A tyrosine on one of the target's helices, with a second tyrosine and a valine close by, gives this site a hydrophobic patch amid many charged side chains. The target is an HTH marR-type domain-containing protein from Bacillota, and the binder is a nanobody. All structures and binding effects described here are computed, not measured.

Target sequence: MYNGGYLISQIHKLTGRKINELLKEASVSEFNSSQGIILSSLWAKGEQTIKEIGKTTGLAKTSLSSMLDRMEGQNLIQKIENKEDGRSTIIKLTEKSKALEKVYQNITDEMVVQYYNGFSEEEIRAFESTLERVVRNLEGKN

Starting nanobody: EVQLVESGGGLVQAGGSLRLSCVASGIINRYSMMAWYRQPPGNERDWVATIGWLLIDYADSVKGRFTVSRDNAKNTLYLQMNSLEPEDTATYYCWDSYDKIWGQGTLVTVSS

Backbone model:
């Protein structure tokens, strides 16, 4: 009997819940775990189109659009016209969200420490390697 | 204080491969986002790849050819570069986002 789909769903839910707890403990009310994923892409790559953020984050188009609207209203991101393609929108960090990068990194570090508590390095490598195989299968590459 | 030291650069023919390493010589946050950048001769530094707990991503120009990876036990960030093209010629830099530090760079030259 296979229950890997249930386990992955639970891990995703519990990870988001833990990050939100850590944000609260650090008195960070500016964003939540889901928005942190979008911010992480912007912190790593800089300005991006909405399409590029969707590819990086794996978020569904409708979910991403509504999250970005909310984040714009929270002054976490700015939407600007793409000079090279007038039909697309570029998403840019605000000074508010740039200032939050280090706090978020500390929170994700603490989450990862708890995530792998009691694991050996060999166990971590095997776990992540197996997950990568599943990702490749679902992307249609072998 | 953390220092980042890149190695593995050199001269390679087009179509060839190289593996770059970036070794941290101090205590780093082993789960922070780290990145590879490159600076082509006479140009500004361009983003290449990022690896972090929640995402791995690549510049469009290197997708499918380059692979970033990390070995926290060795405090080492890697960049596997395959199917190299003359346009990949640059000094490659490792970056740690937590402390905002750069490595010294390693030169990659791809000849035709």
């Amino acid at each position: 009997m296979y229950n890997g789909g249930y386990l992955i769903s639970q891990i995703h839910k519990l990870t988001g819940r833990k990050i939100n707890e850590l944000l609260k403990e650090a008195s960070v009310s500016e964003f939540n775990s889901s928005q942190g994923i979008i911010l992480s892409s912007l912190w790593a790559k800089g300005e991006q189109t909405i399409k590029e953020i969707g590819k990086t984050t794996g978020l569904a188009k409708t979910s991403l659009s509504s999250m970005l609207d909310r984040m714009e209203g929270q002054n976490l991101i700015q939407k600007i016209e793409n000079k090279e393609d007038g039909r697309s929108t570029i998403i840019k960090l605000t000074e508010k969200s740039k200032a939050l990068e280090k706090v978020y990194q500390n929170i994700t570090d603490e989450m990862v420490v708890q995530y792998y508590n009691g694991f050996s390095e060999e166990e971590i490598r095997a776990f992540e390697s197996t997950l990568e195989r599943v990702v490749r299968n679902l992307e249609g590459k072998n | 204080e953390v220092q980042l030291v890149e190695s593995g650069g050199g001269l390679v023919q087009a179509g060839g491969s190289l593996r770059l390493s970036c070794v941290a010589s101090g205590i780093i946050n082993r789960y922070s986002m780290m990145a590879w950048y490159r600076q082509p001769p006479g140009n500004e530094r361009d983003w290449v790849a990022t690896i972090g707990w929640l995402l791995i991503d690549y510049a469009d120009s290197v997708k499918g050819r380059f692979t970033v990876s990390r070995d926290n036990a060795k405090n080492t960030l890697y960049l596997q570069m395959n199917s190299l093209e003359p346009e990949d010629t640059a000094t490659y830099y490792c970056w740690d986002s937590y402390d905002k530090i750069w490595g010294q760079g390693t030169l990659v030259t791809v000849s035709s």

Numbering is sequential along each chain, with no antibody scheme. Initially, binder W53 in CDR2 lies against target V112, Y115 and Y116, while binder D57 and K100 form salt bridges with target K45 and E101, respectively. Each mutant is compared with its parent, the best design so far.

## Mutant 1: Y31F/Y98K/D99N

Y31F/Y98K/D99N ranks lower than the starting design. In the parent, binder Y31 in CDR1 rests on target V112, and Y98 in CDR3 engages target K102, Q105 and N106; D99 has no stable partner. The mutant cannot be placed reliably, so losing the ring at 98 is only a possible cause.

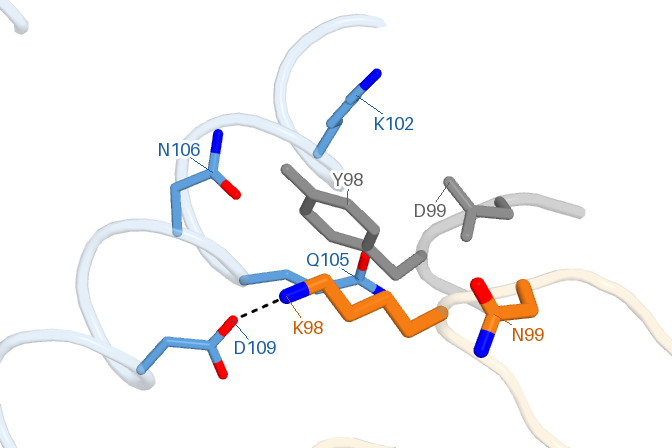
Y98K and D99N near target K102, Q105, N106 and D109, with old side chains gray, new ones orange and target residues blue. Each close-up shows one of several predicted models, with close polar atoms joined by dashes; the text follows the consensus of the predictions, so the two can differ.

## Mutant 2: L55D/D57S

L55D/D57S is predicted to be damaging. Both original CDR2 residues touch target T56, and D57 also pairs with target K45. No dependable pose emerges, but putting a charge in place of leucine while removing a salt bridge could plausibly disrupt this surface.

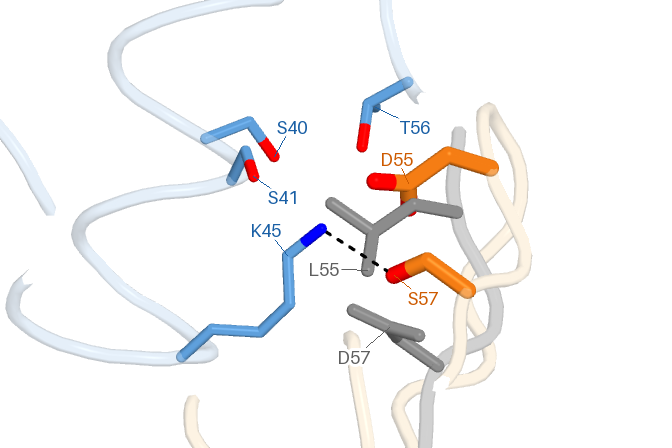
L55D and D57S beside target S40, S41, K45 and T56.

## Mutant 3: M33S/D57H

Predicted affinity falls with M33S/D57H. Binder M33 in CDR1 leans on target A44, which serine may be too short to reach, and a mostly neutral histidine is unlikely to reproduce the salt bridge to target K45. The new contacts are too uncertain to check either idea.

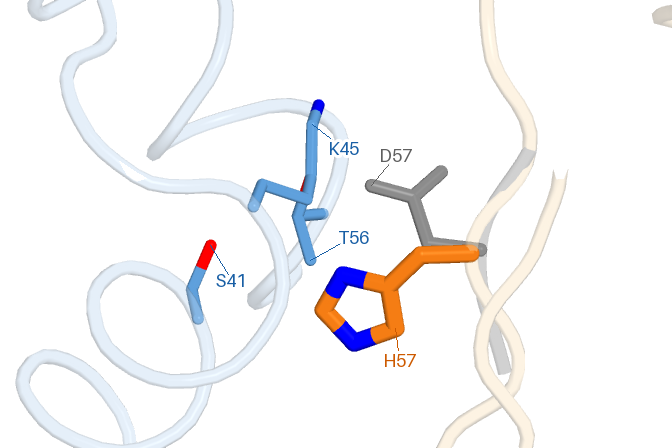
D57H laid onto the parent's pose, with target S41, K45 and T56.

## Mutant 4: Y31E/L54I

The Y31E/L54I mutant ranks lower. Binder L54 only grazes target Y104 and T108, whereas Y31 covers target V112. Glutamate may suit that valine and the nearby acidic target D109 poorly, although the mutant's placement is unresolved.

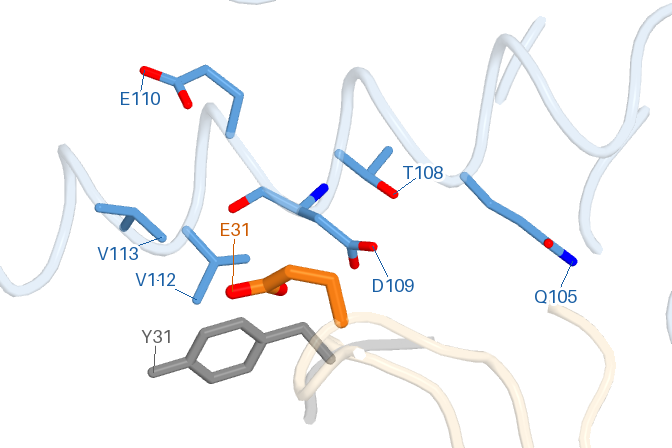
Y31E laid onto the parent's pose, near target D109, E110, V112 and V113.

## Mutant 5: S32A/D57F

S32A/D57F is predicted to be damaging. Binder S32 only brushes target D109, so the more obvious change is at 57, where phenylalanine can keep neither the salt bridge to target K45 nor the hydrogen bond to T56. Without a trustworthy pose, it is unclear whether the ring fits.

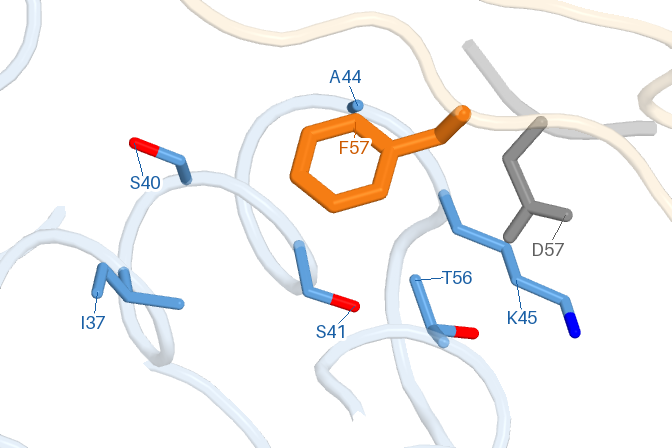
D57F among target S41, A44, K45 and T56.

## Mutant 6: N29D/Y31R

With N29D/Y31R, predicted affinity falls, and the starting design remains the parent. Binder N29 hydrogen-bonds to target D109, which an aspartate could repel, while arginine removes the aromatic ring from target V112. These are inferences from the parent, since the mutant has no reliable pose.

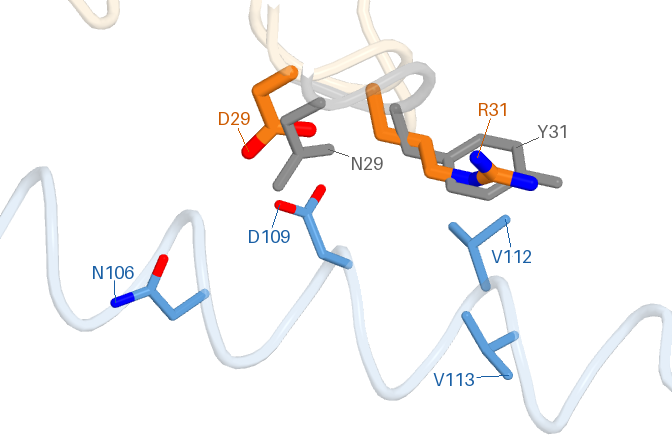
N29D and Y31R near target N106, D109, V112 and V113.

## Mutant 7: W53F/Y98R

W53F/Y98R ranks higher and becomes the parent. Binder F53 keeps tryptophan's contacts with target V112, Y115 and Y116 using a smaller ring. Binder R98 retains the hydrogen bond to target N106 and adds a salt bridge to D109, though it brings positive charge close to target K102. Elsewhere, binder D71 no longer sits near the like-charged target E121. A better ring fit, the new charge pair or both could account for the gain.

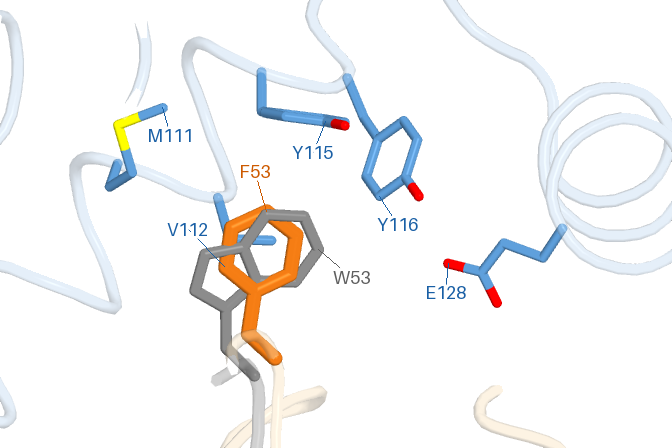
W53F against target M111, V112, Y115 and Y116.

## Mutant 8: M33K/D57V/K100E

M33K/D57V/K100E is predicted to be advantageous, and all three substitutions are carried forward. Binder K33 gives up methionine's contact with target A44 and takes over the salt bridge to target E101. Binder position 100, now glutamate, switches from E101 to target K102. V57 trades aspartate's polar bonds for nonpolar contact with target A44, K45 and T56, while framework D60 becomes the charged partner of K45.

Binder L55 also gains contact with target S40 and S41, and R98 is no longer close to the charge of target K102. The substitutions appear to cooperate, since both target charges that lose a partner find another.

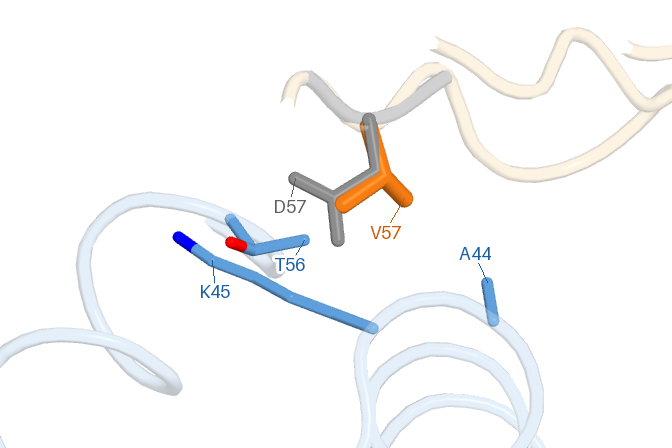
D57V with target A44, K45 and T56, the old binder laid onto the new pose.

## Mutant 9: L54V/I56T/S97E

Predicted affinity falls sharply with L54V/I56T/S97E. Binder L54 now rests on target I37, S97 hydrogen-bonds to target Q105, and I56 has no lasting contact. Valine may fall short of I37, and glutamate may fit poorly where serine sat, but no credible pose separates these possibilities.

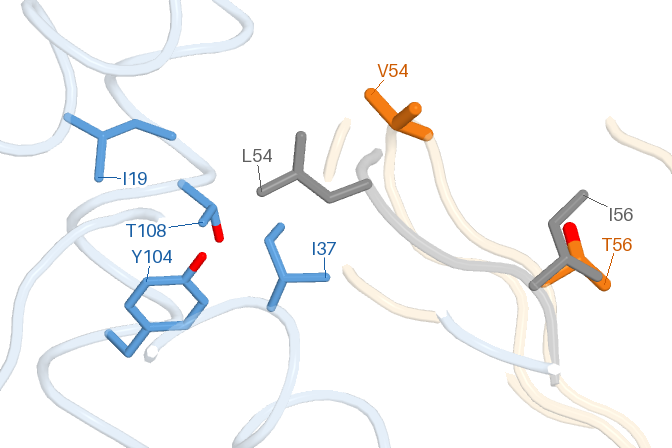
L54V and I56T laid onto the parent's pose, with target I19, I37, Y104 and T108.

## Mutant 10: S32A/F53Y

S32A/F53Y ranks far lower. Binder S32 still only skims target D109, while F53 nestles against target M111, V112 and Y115. Burying a hydroxyl there without a partner could be costly, although the mutant's position is uncertain and S32A may contribute.

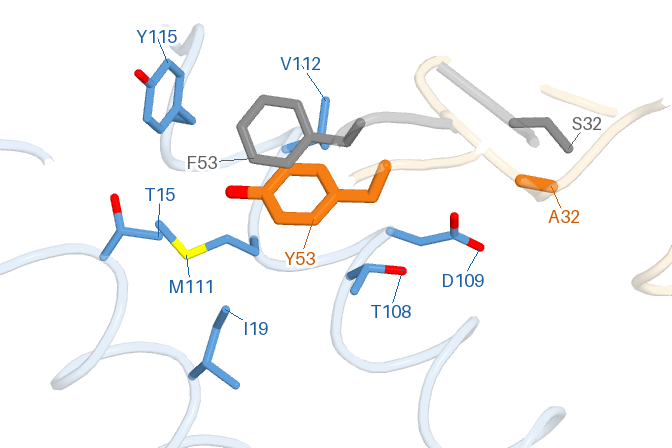
F53Y and S32A with target D109, M111, V112 and Y115.

## Mutant 11: I28T/D99N

Predicted affinity rises with I28T/D99N, making this the new parent. Neither binder position holds a steady contact before or after, so the contacts do not explain the gain. D99N also appeared in the lower-ranked first mutant, a reminder that a group's outcome need not apply to each member.

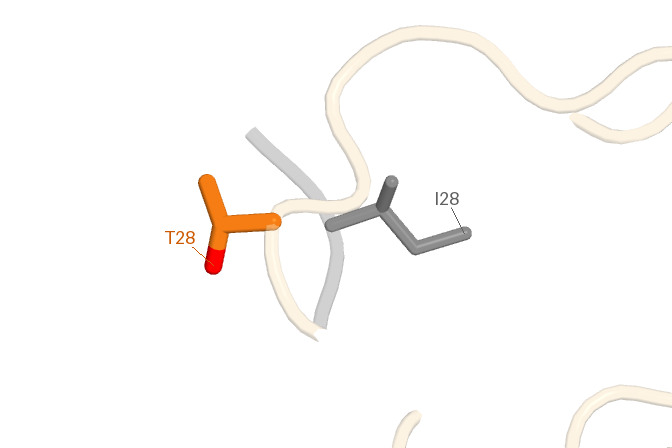
I28T, with no target residue near enough to draw.

## Mutant 12: F53V/R98Y

F53V/R98Y is predicted to be severely damaging. In the parent, binder F53 meets target V112 and Y115, while R98 makes a backbone hydrogen bond with target K102 and a salt bridge with D109. Valine probably underfills the hydrophobic patch, and tyrosine cannot form the salt bridge. The mutant yields no convincing pose to confirm this.

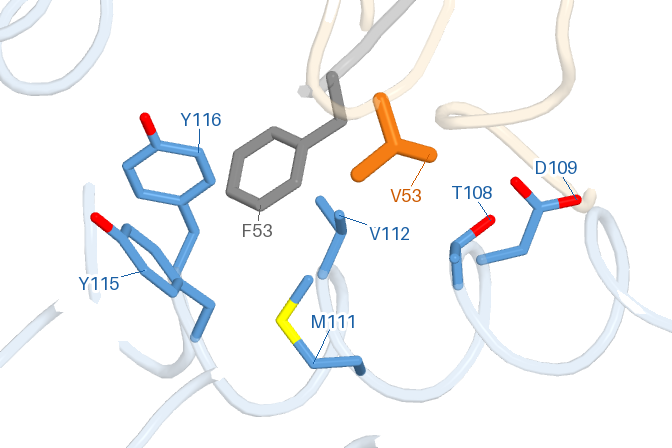
F53V beside target M111, V112, Y115 and Y116.

## Mutant 13: T50S/R98T

The T50S/R98T mutant ranks lower. Binder T50 in CDR2 sits against target A44, which serine, lacking the methyl group, hardly reaches. T98 loses arginine's bonds and only grazes target K102, Q105 and D109. Both smaller side chains seem to loosen the interface.

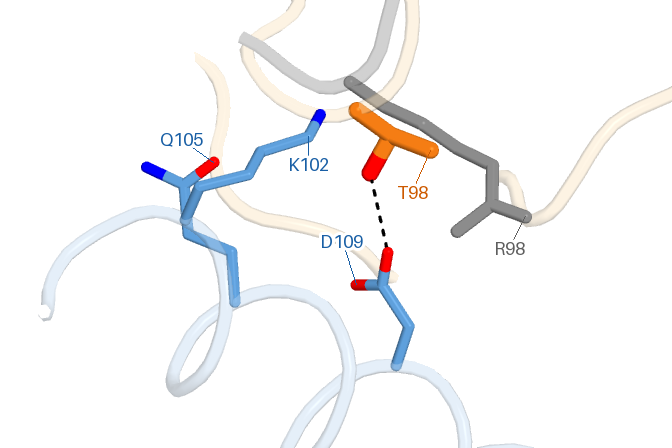
R98T near target K102, Q105 and D109.

## Mutant 14: N29G/G52S

N29G/G52S is predicted to be advantageous and is carried forward. Neither binder position has a steady target contact in the parent or the mutant. However, neighbouring R30 gains hydrogen bonds to the backbone of target Y116 and F119, and framework A73 meets target E121. Binder Y31 leaves target V112, and R98 loses its salt bridge to target D109. Glycine's flexibility may let CDR1 reposition R30, though G52S could also matter.

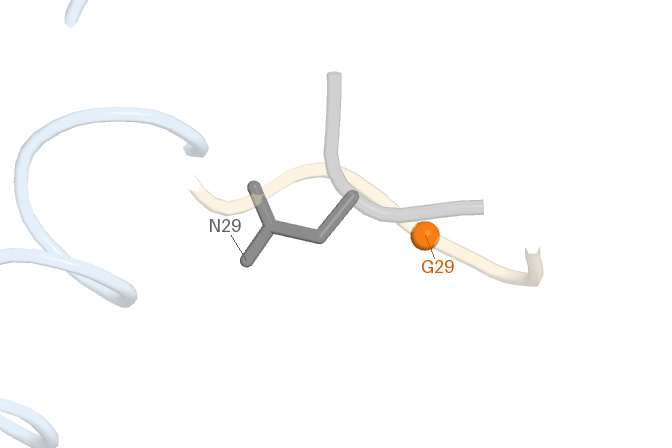
N29G, the old binder laid onto the new pose, with no target residue close enough to show.

## Mutant 15: F53W/S97R

Predicted affinity falls steeply with F53W/S97R. Binder W53 keeps target V112 and Y115 but exchanges M111 for Y116. R97 lies against target Q105 without serine's hydrogen bond and forms a salt bridge with target E101, while binder L54 gains contact with target Y104. These contacts do not readily explain so large a drop, though the bulkier side chains may strain the fit.

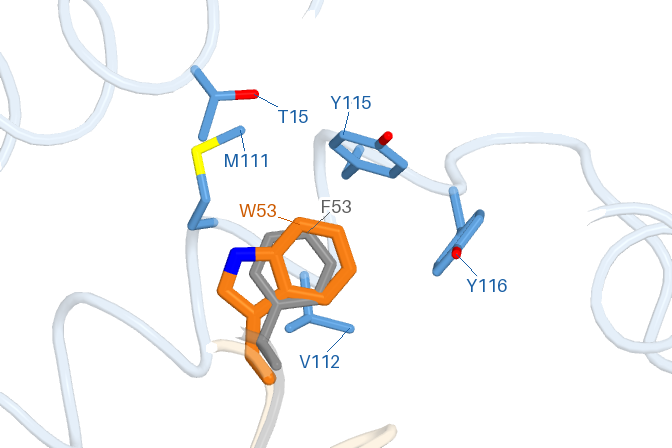
F53W among target T15, M111, V112, Y115 and Y116.

## Mutant 16: I56L/R98Q

I56L/R98Q ranks far lower. Binder position 56 loses its faint contact with target T56. R98 only brushes target Q105 and D109 in the parent, and Q98 gains a backbone hydrogen bond with target K102. The cost may lie elsewhere: binder R30 loses its hydrogen bonds to the target backbone and L55 leaves target S41. New contacts from binder Y31 to target V112 and from F53 to target Y116 apparently do not compensate.

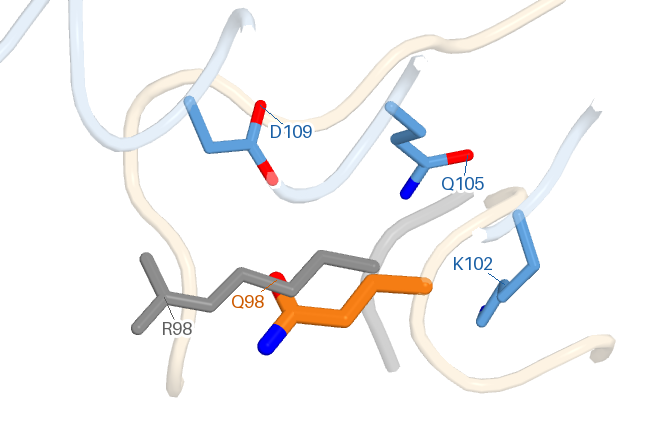
R98Q near target K102, Q105 and D109.

## What the predictions favor

The best design is mutant 14, which carries I28T/N29G/M33K/G52S/W53F/D57V/Y98R/D99N/K100E. It ranks far higher than the start, and its interface is predicted with confidence.

Final nanobody: EVQLVESGGGLVQAGGSLRLSCVASGITGRYSKMAWYRQPPGNERDWVATISFLLIVYADSVKGRFTVSRDNAKNTLYLQMNSLEPEDTATYYCWDSRNEIWGQGTLVTVSS

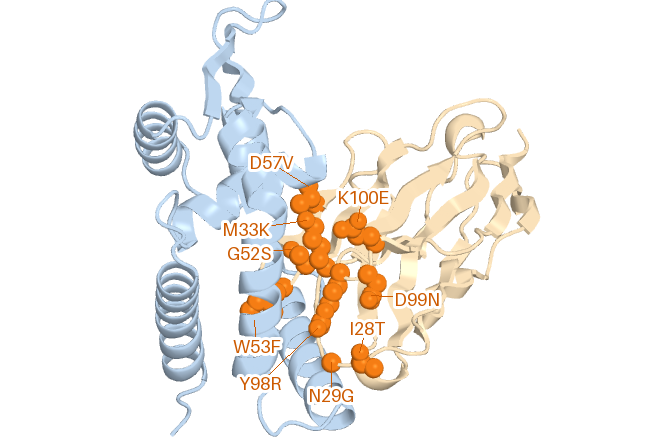
The final complex, with the target pale blue, the binder pale orange and side chains that differ from the start as orange spheres.

Because every mutant combines substitutions, preferences at single positions remain inferences. The predictions favor phenylalanine at binder position 53 against target M111, V112 and Y115. Nonpolar contact continues with binder L54 on target I37, and with W47, T50, L55 and V57 across target S40, S41, A44, K45 and T56.

Around these surfaces they favor complementary charges: binder K33 with target E101, E100 with target K102, D60 with target K45, and R30 with target E121. R30 also hydrogen-bonds to the target backbone, and the small S97 to target Q105. Arginine is favored at 98, although its final contacts are light.

The substitutions to avoid, on these predictions, are tryptophan, tyrosine or valine at 53, smaller side chains at 50 and 54, an acid at 55, long charged residues at 97, and anything that pulls R30 away from the target backbone.